Scientist: The target is the PH domain of the guanine nucleotide-binding protein alpha-3 subunit from Dictyostelium discoideum.

Target sequence: RETLRAYLSKKGHVVKNWKLRLFVLKPGSSYMEYFVDETKEQQHLPQGRVPLYGTRVMEYVYNSNNNPREFCLSVETENKNWIISTGSKAQQLEWIEAIKHAIE

Starting nanobody, numbered sequentially along the chain: QVQLVESGGGLVQAGGSLTLSCVASGRIYSVLGLGWFRQAPGKEREFVAAIIFVDRTTNYADSVKGRFTISRDDAKNTVYLQMNSLKPEETAVYYCAALRRPSDTPTVSDVKYWGQGTQVTVSS

Predicted complex (target, then binder):
């Protein structure tokens, strides 16, 4: 499997708006990293990490009259959930499958 | 790797309209989005318009606001630039560009991949 890499939006944990982040999922990694942008990725300075151990990934329905997002997914742990918006149905399914495979 | 193929350039009278297309292939979601730059003879490439894939926000150079519209066909991996009320000084090679990072005013350093370019000629 190849590294999966894309700009996606994630819901903030403190300020609950959508934030653009470069998400990187490397084969064999126990976590998925996200970066503010490619410059931070090149500097190896992630904004955060999503653990893949003991997590669930699924399609997520985000319904907002003001800012709807059609192609979301969630990654859920005991302590923290990430809500991630993708740009298309194809991208949503690709990321869900890649994350599920990495969890197993 | 992303490959970009532009089309739709040509000759148009001043005040006329033209639609440019950019078909993207490869790992298109590895870049932030697509945009258009243009280069007139003897000038540097300058930003025209951009659209971000994940949230579909658009950004325009001040000189084209209200006349140009960038849009995306999700099903075809294609980005369009509708150019209305064209001026002779907008004669240039127009380049599709894949953006590597967010910017309010993208520059050539924010571009990861370029298309071959398509010539737009606006006659008086």
């Amino acid at each position: 499997r190849e590294t999966l890499r894309a700009y996606l939006s994630k819901k903030g944990h403190v300020v609950k708006n959508w934030k653009l982040r470069l998400f990187v999922l490397k084969p064999g990694s126990s976590y998925m990293e996200y970066f503010v942008d490619e410059t931070k990725e090149q500097q190896h300075l992630p904004q955060g990490r999503v653990p893949l151990y003991g997590t669930r990934v699924m399609e997520y329905v985000y319904n907002s009259n003001n800012n709807p997002r059609e192609f979301c997914l969630s990654v859920e742990t005991e302590n923290k959930n990430w809500i991630i918006s993708t740009g298309s149905k194809a991208q949503q399914l690709e990321w869900i499958e890649a994350i599920k495979h990495a969890i197993e | 790797q992303v490959q970009l193929v532009e089309s739709g350039g040509g000759l148009v009278q001043a005040g006329g309209s033209l639609t440019l297309s950019c078909v993207a292939s490869g790992r298109i979601y590895s870049v932030l989005g697509l945009g258009w730059f243009r280069q007139a003879p003897g000038k540097e490439r300058e930003f025209v318009a951009a659209i971000i894939f994940v949230d579909r926000t658009t950004n325009y150079a001040d000189s084209v606001k209200g006349r140009f519209t960038i849009s995306r066909d999700d099903a075809k991996n294609t980005v369009y630039l509708q150019m209305n009320s064209l001026k002779p000084e907008e004669t240039a090679v127009y380049y599709c560009a894949a953006l590597r990072r967010p910017s309010d005013t993208p520059t050539v350093s924010d571009v990861k991949y370029w298309g071959q370019g398509t010539q737009v000629t606006v006659s008086s």

Colleague: Every structure and binding outcome here is a prediction from a modeled interface, not a measurement.

Scientist: What does S30T do in the binder's CDR1?

Colleague: It comes out about level in the prediction, so the starting design remains the parent sequence. Serine makes a hydrogen bond involving the backbone with the target's R5, whereas threonine only grazes R5 and Y7. That bond seems dispensable.

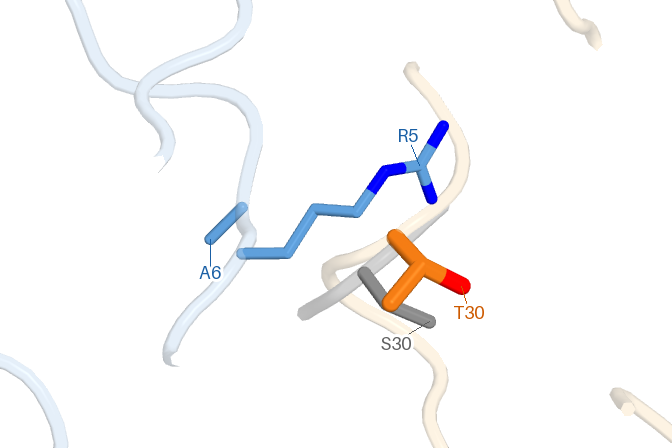
S30T beside the target's R5 and A6, with the old side chain gray, the new one orange and target residues blue. Dashes in these pictures mark polar contacts in a single prediction; the text goes by what most predictions agree on, which may be fewer bonds.

Scientist: How about R27I in CDR1 with R56T in CDR2?

Colleague: The calculation disfavors that design. In the parent sequence, R27 forms a salt bridge with the target's E2, and R56 brushes its F71 and G87. Isoleucine cannot pair with a glutamate, which may matter, but the new design has no reliable placement and either swap could be responsible.

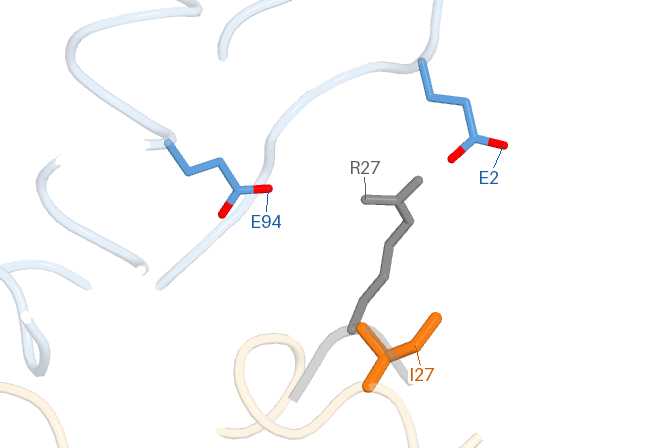
R27I with the target's E2 and E94.

Scientist: And S30N together with V54D?

Colleague: It falls far behind in the prediction, and its position on the target is uncertain. Binder S30 normally bonds to the target's R5, while V54 in CDR2 rests against its L8 and T86. Burying a charged aspartate in place of valine is plausibly costly, though the asparagine may contribute too.

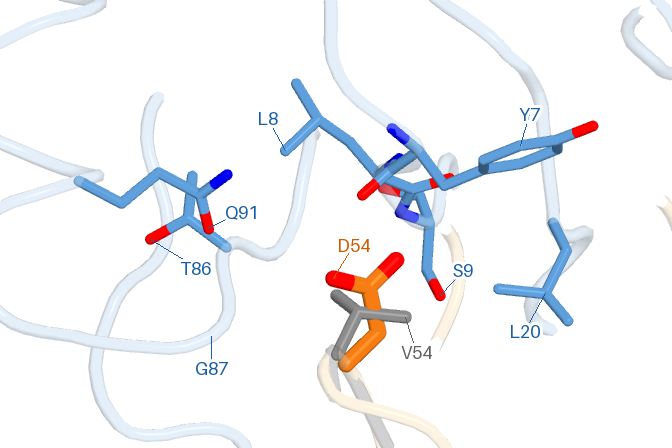
V54D overlaid on the parent's pose, near the target's L8, S9 and T86.

Scientist: What happens with S30A, L32F and R101T?

Colleague: They are strongly disfavored by the calculation, with no dependable pose. The swaps touch binder S30, bonded to the target's R5; L32, nestled against its Y7 and L20; and R101 in CDR3, hydrogen-bonded to its T39. Phenylalanine may crowd the leucine's site, and threonine lacks arginine's reach, but the effects cannot be separated.

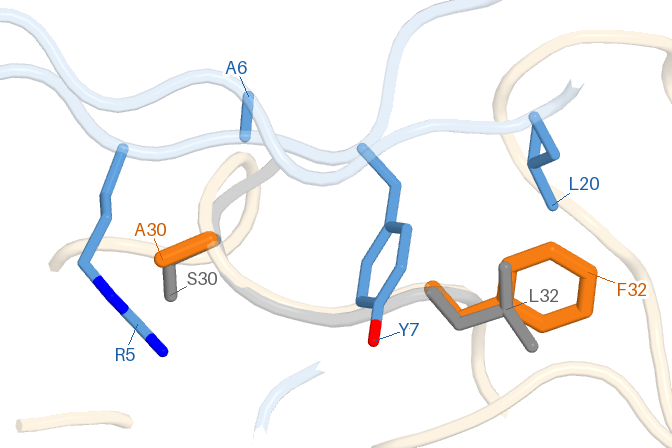
L32F and S30A with the target's R5, Y7 and L20.

Scientist: Suppose L32F is paired with Y29F?

Colleague: That design also comes out far behind, without a settled pose. Binder Y29 lies against the target's Q91 and bonds backbone to backbone with its Y7. Phenylalanine keeps that ring and drops only the hydroxyl. Since L32F appears in both designs, extra bulk beside the target's Y7 and L20 is a reasonable suspect, although it is not isolated.

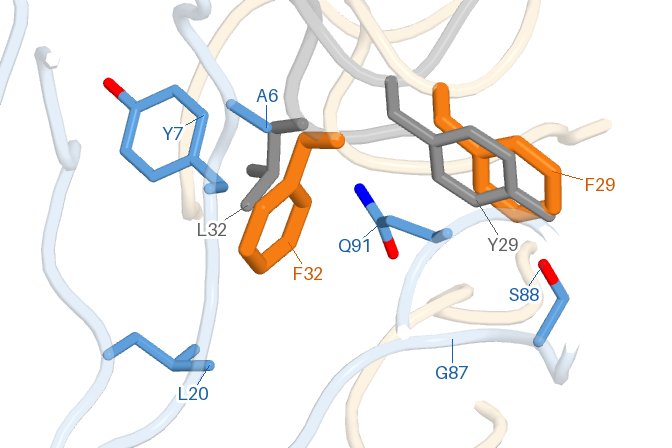
Y29F and L32F with the target's Y7, L20 and Q91.

Scientist: What about Y29N, R56G and P102E?

Colleague: The calculation disfavors them heavily and cannot place the binder with confidence. The tyrosine ring against the target's Q91 is gone. Binder R56 has only light contacts in the parent sequence, as does P102, near the target's Y7 and D37. A glutamate there might be repelled by D37, and removing proline could loosen CDR3.

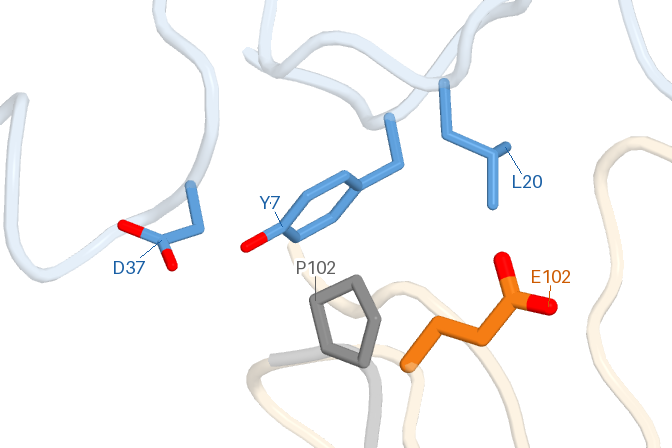
P102E overlaid on the parent's pose, near the target's Y7, L20 and D37.

Scientist: How does Y29S with D55E fare?

Colleague: It comes out ahead in the prediction and becomes the parent sequence. Binder S29 gives up tyrosine's backbone bond to the target's Y7, but stays against Q91, makes a backbone hydrogen bond with it and also bonds to E94. Where D55 only skims the target's R69, the longer E55 forms a salt bridge with it, bonds to S9 and leans on L20.

Other contacts shift too. Binder F53 meets the target's G87, V54 gains a backbone bond with R69, and R56 pairs with E70. Binder S30 loses its bond to the target's R5, and R100 loses its links to Y7 and E38. This suggests the binder sits differently, an effect I cannot assign to either swap alone.

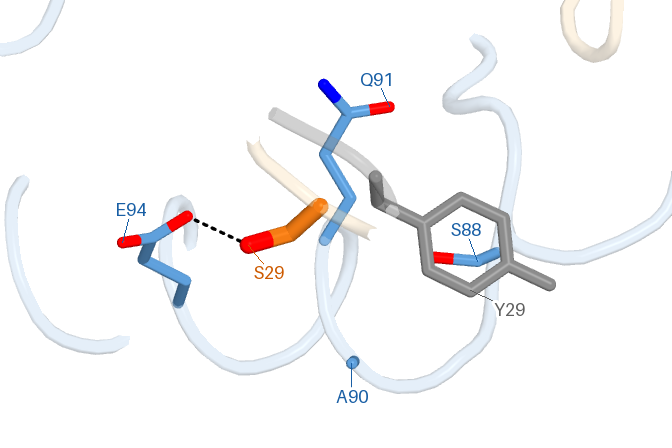
Y29S, with the old binder overlaid on the new pose, near the target's A90, Q91 and E94.

Scientist: From there, what do E55L, R56G and R101P do?

Colleague: They put the design far behind in the prediction, with no trustworthy pose. Each removes a charge that forms a salt bridge: binder E55 with the target's R69, R56 with E70, and R101 with E38. Losing these together is a plausible cause, and glycine and proline may also reshape the loops.

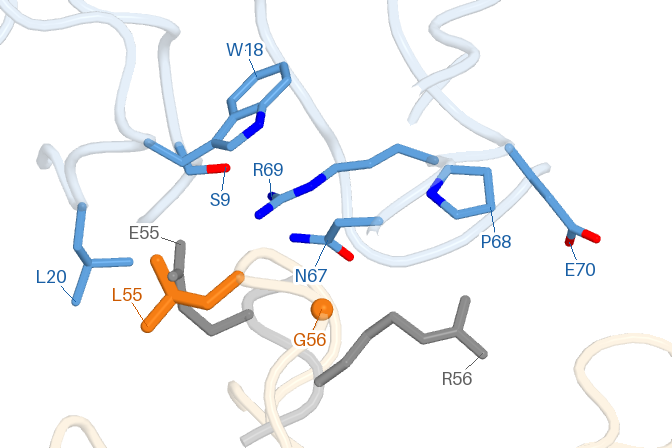
E55L and R56G with the target's S9, L20, R69 and E70.

Scientist: And E55P alone?

Colleague: That swap is strongly disfavored by the calculation, and the binder's placement becomes unreliable. Proline cannot reproduce glutamate's bonds to the target's S9 and R69. It also restricts the backbone and removes its amide hydrogen, so the trouble may lie in the shape of CDR2.

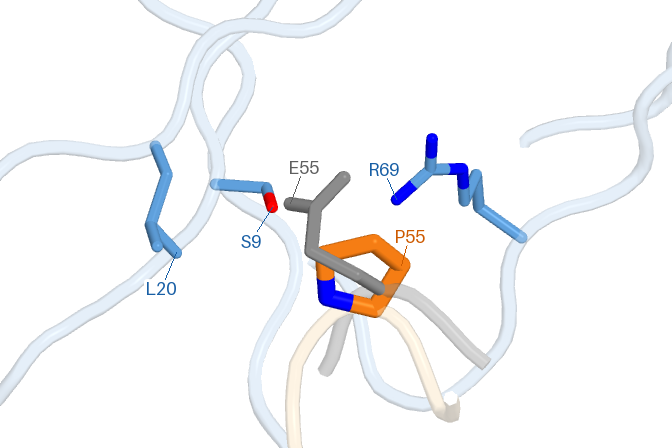
E55P with the target's S9, L20 and R69.

Scientist: What of R27K, S29N and F53D?

Colleague: The prediction leaves that design far behind, with no clear pose. In the parent sequence, R27 pairs with the target's E94, S29 bonds to Q91 and E94, and F53 covers G87. Lysine keeps the charge but changes its geometry, asparagine needs more room, and aspartate replaces a nonpolar ring with a charge. Any of these could contribute.

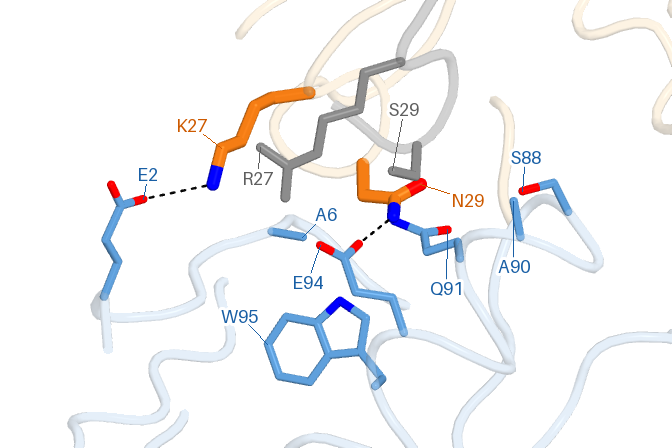
S29N and R27K with the target's E2, Q91 and E94.

Scientist: What does I28T do in CDR1?

Colleague: It is favored by the calculation and is carried into the parent sequence. Neither isoleucine nor threonine keeps a steady contact with the target, so the contacts don't explain the gain. A more polar side chain might suit the loop between binder R27 and S29.

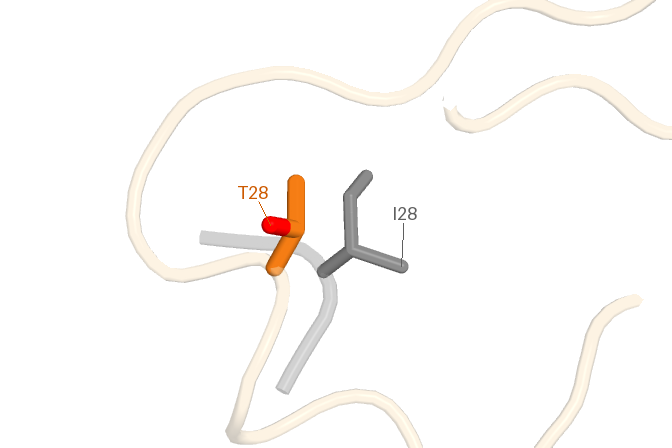
I28T, with no target residue close enough to be drawn.

Scientist: How about S29F, S30W and P102L?

Colleague: That design comes out far behind, and no convincing pose emerges. Binder S29 fits against the target's A90 and Q91 and bonds to Q91 and E94, while P102 now sits against its Y7 and L20. Binder S30 has no lasting contact. All the replacements are larger, so crowding is possible, and phenylalanine also lacks serine's hydroxyl.

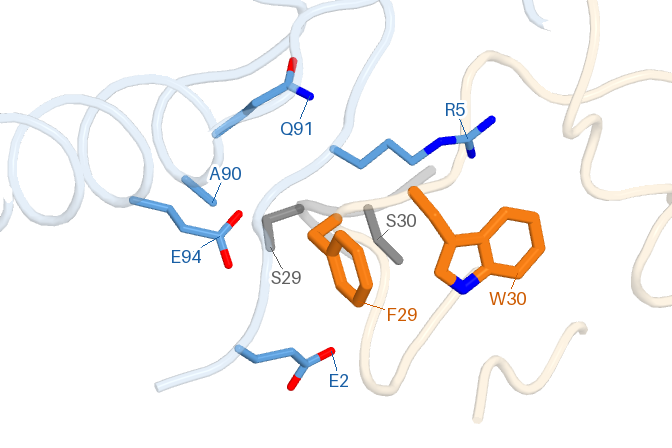
S29F and S30W overlaid on the parent's pose, near the target's R5, Q91 and E94.

Scientist: And R101Y by itself?

Colleague: The calculation disfavors it. Arginine both lies against the target's E38 and forms a salt bridge with it, whereas tyrosine keeps only the packing. Binder E55 also loses its bond to the target's S9. I infer that positive charge is useful opposite E38, beyond simply filling the space.

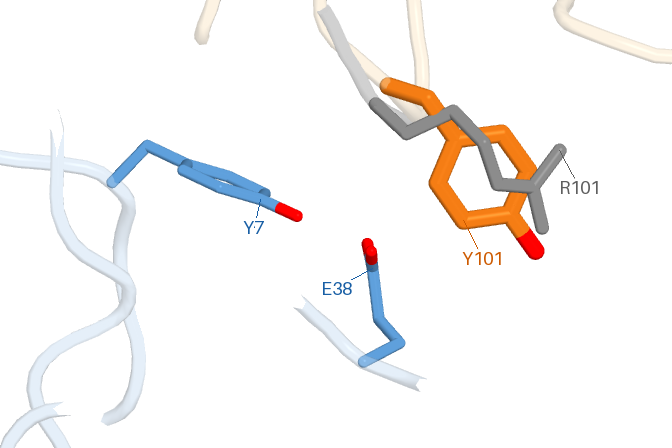
R101Y with the target's Y7 and E38.

Scientist: What about V54M?

Colleague: It lands far behind in the prediction, with the pose unresolved. Valine tucks against the target's L8, S9 and T86 and makes a backbone bond with R69. Methionine is also nonpolar, but longer and unbranched, so this site seems to depend on compact shape as well as hydrophobicity.

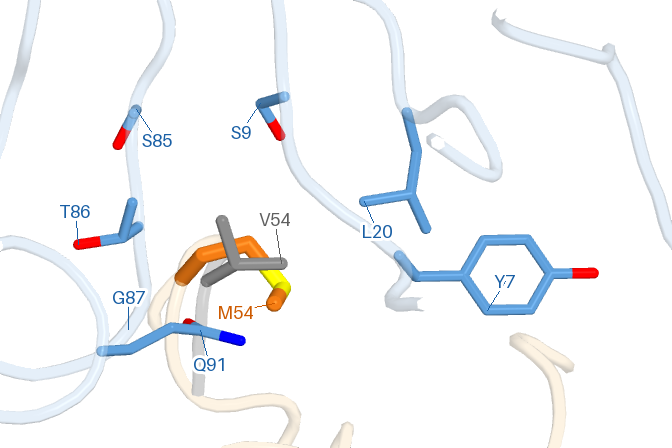
V54M with the target's S9, L20, S85 and T86.

Scientist: How does S29N with E55W fare?

Colleague: It is heavily disfavored by the calculation, which finds no secure placement. Asparagine may disturb serine's close fit at the target's A90, Q91 and E94. Tryptophan puts a large ring where glutamate bonds to the target's S9 and touches L20. Either could be too bulky.

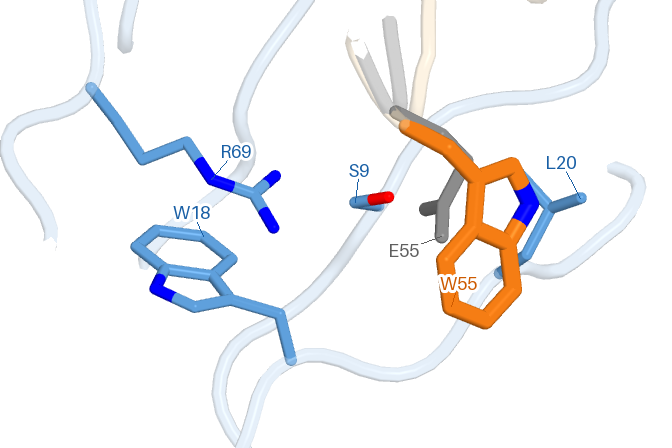
E55W overlaid on the parent's pose, near the target's S9, L20 and R69.

Scientist: And R27I, F53S and V54G?

Colleague: They come out far behind, again without a reliable pose. Isoleucine cannot keep binder R27's salt bridge, here with the target's E2. Serine and glycine strip away the side chains resting on its G87 and on L8, S9 and T86. Lost charge pairing and lost packing may both count.

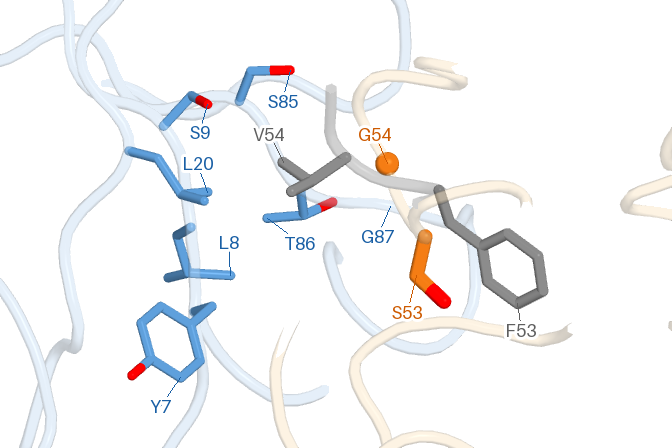
V54G and F53S overlaid on the parent's pose, near the target's L8, T86 and G87.

Scientist: What happens with S30E, V31P and E55D?

Colleague: This design is favored by the calculation and becomes the parent sequence. Binder positions 30 and 31 have no steady target contact before or after. The restored D55 gives up glutamate's contacts with the target's S9 and L20 and only grazes R69, while binder V54 loses touch with S9. These contacts don't explain the improvement. Proline might stiffen CDR1 helpfully, but no swap can take sole credit.

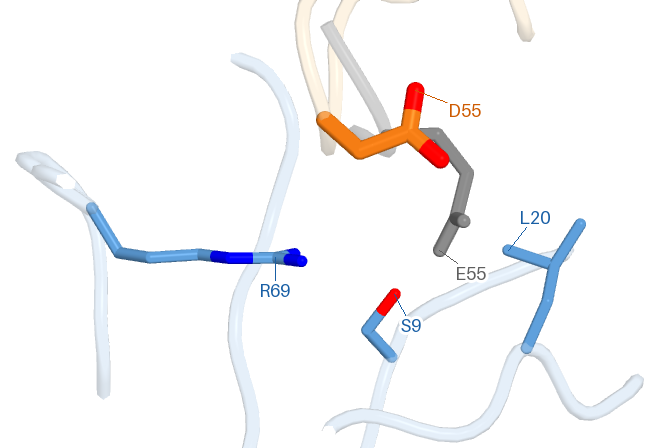
E55D with the target's S9, L20 and R69.

Scientist: Which design is best overall?

Colleague: That last one, which comes out far ahead of the start, with a confidently predicted interface. It carries I28T, Y29S, S30E and V31P, all in CDR1, and position 55 is back to aspartate.

Final sequence: QVQLVESGGGLVQAGGSLTLSCVASGRTSEPLGLGWFRQAPGKEREFVAAIIFVDRTTNYADSVKGRFTISRDDAKNTVYLQMNSLKPEETAVYYCAALRRPSDTPTVSDVKYWGQGTQVTVSS

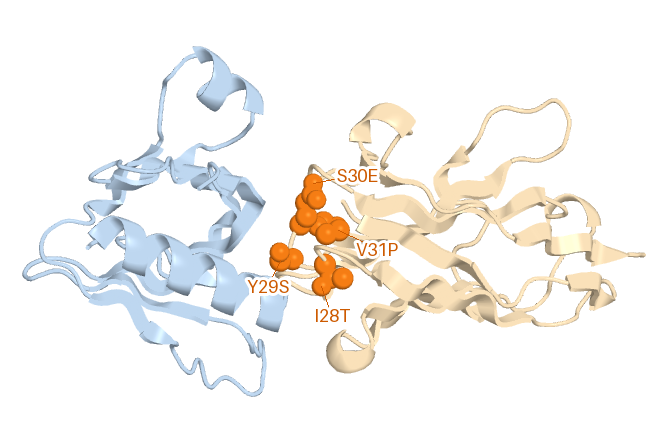
The whole final complex, with the target pale blue, the binder pale orange and side chains that differ from the start as orange spheres.

Scientist: So what does this target want from a binder?

Colleague: The predictions favor arginines facing its acidic residues: binder R27 with the target's E2 and E94, R56 with E70, and R101 with E38. Only R101 is supported by a single swap. They also favor a small, polar serine at binder position 29, against the target's helix at A90, Q91 and E94.

Close nonpolar contacts complete the modeled fit. Binder L32 meets the target's Y7, P102 meets Y7 and L20, and F53 covers G87. The compact V54 sits against the target's S85 and T86, with a backbone bond to R69. From the framework, binder R72 bonds to the backbone of the target's G87, and D74 rests against F71 and S88, though neither is varied.

Favored designs have aspartate or glutamate at binder position 55, and threonine at 28 helps without a steady contact. The predictions argue against proline at 55, methionine at 54 and tyrosine at 101. Less certainly, because those swaps come in groups, they discourage extra bulk at 32, removing the arginines, and making 53 or 54 charged or tiny.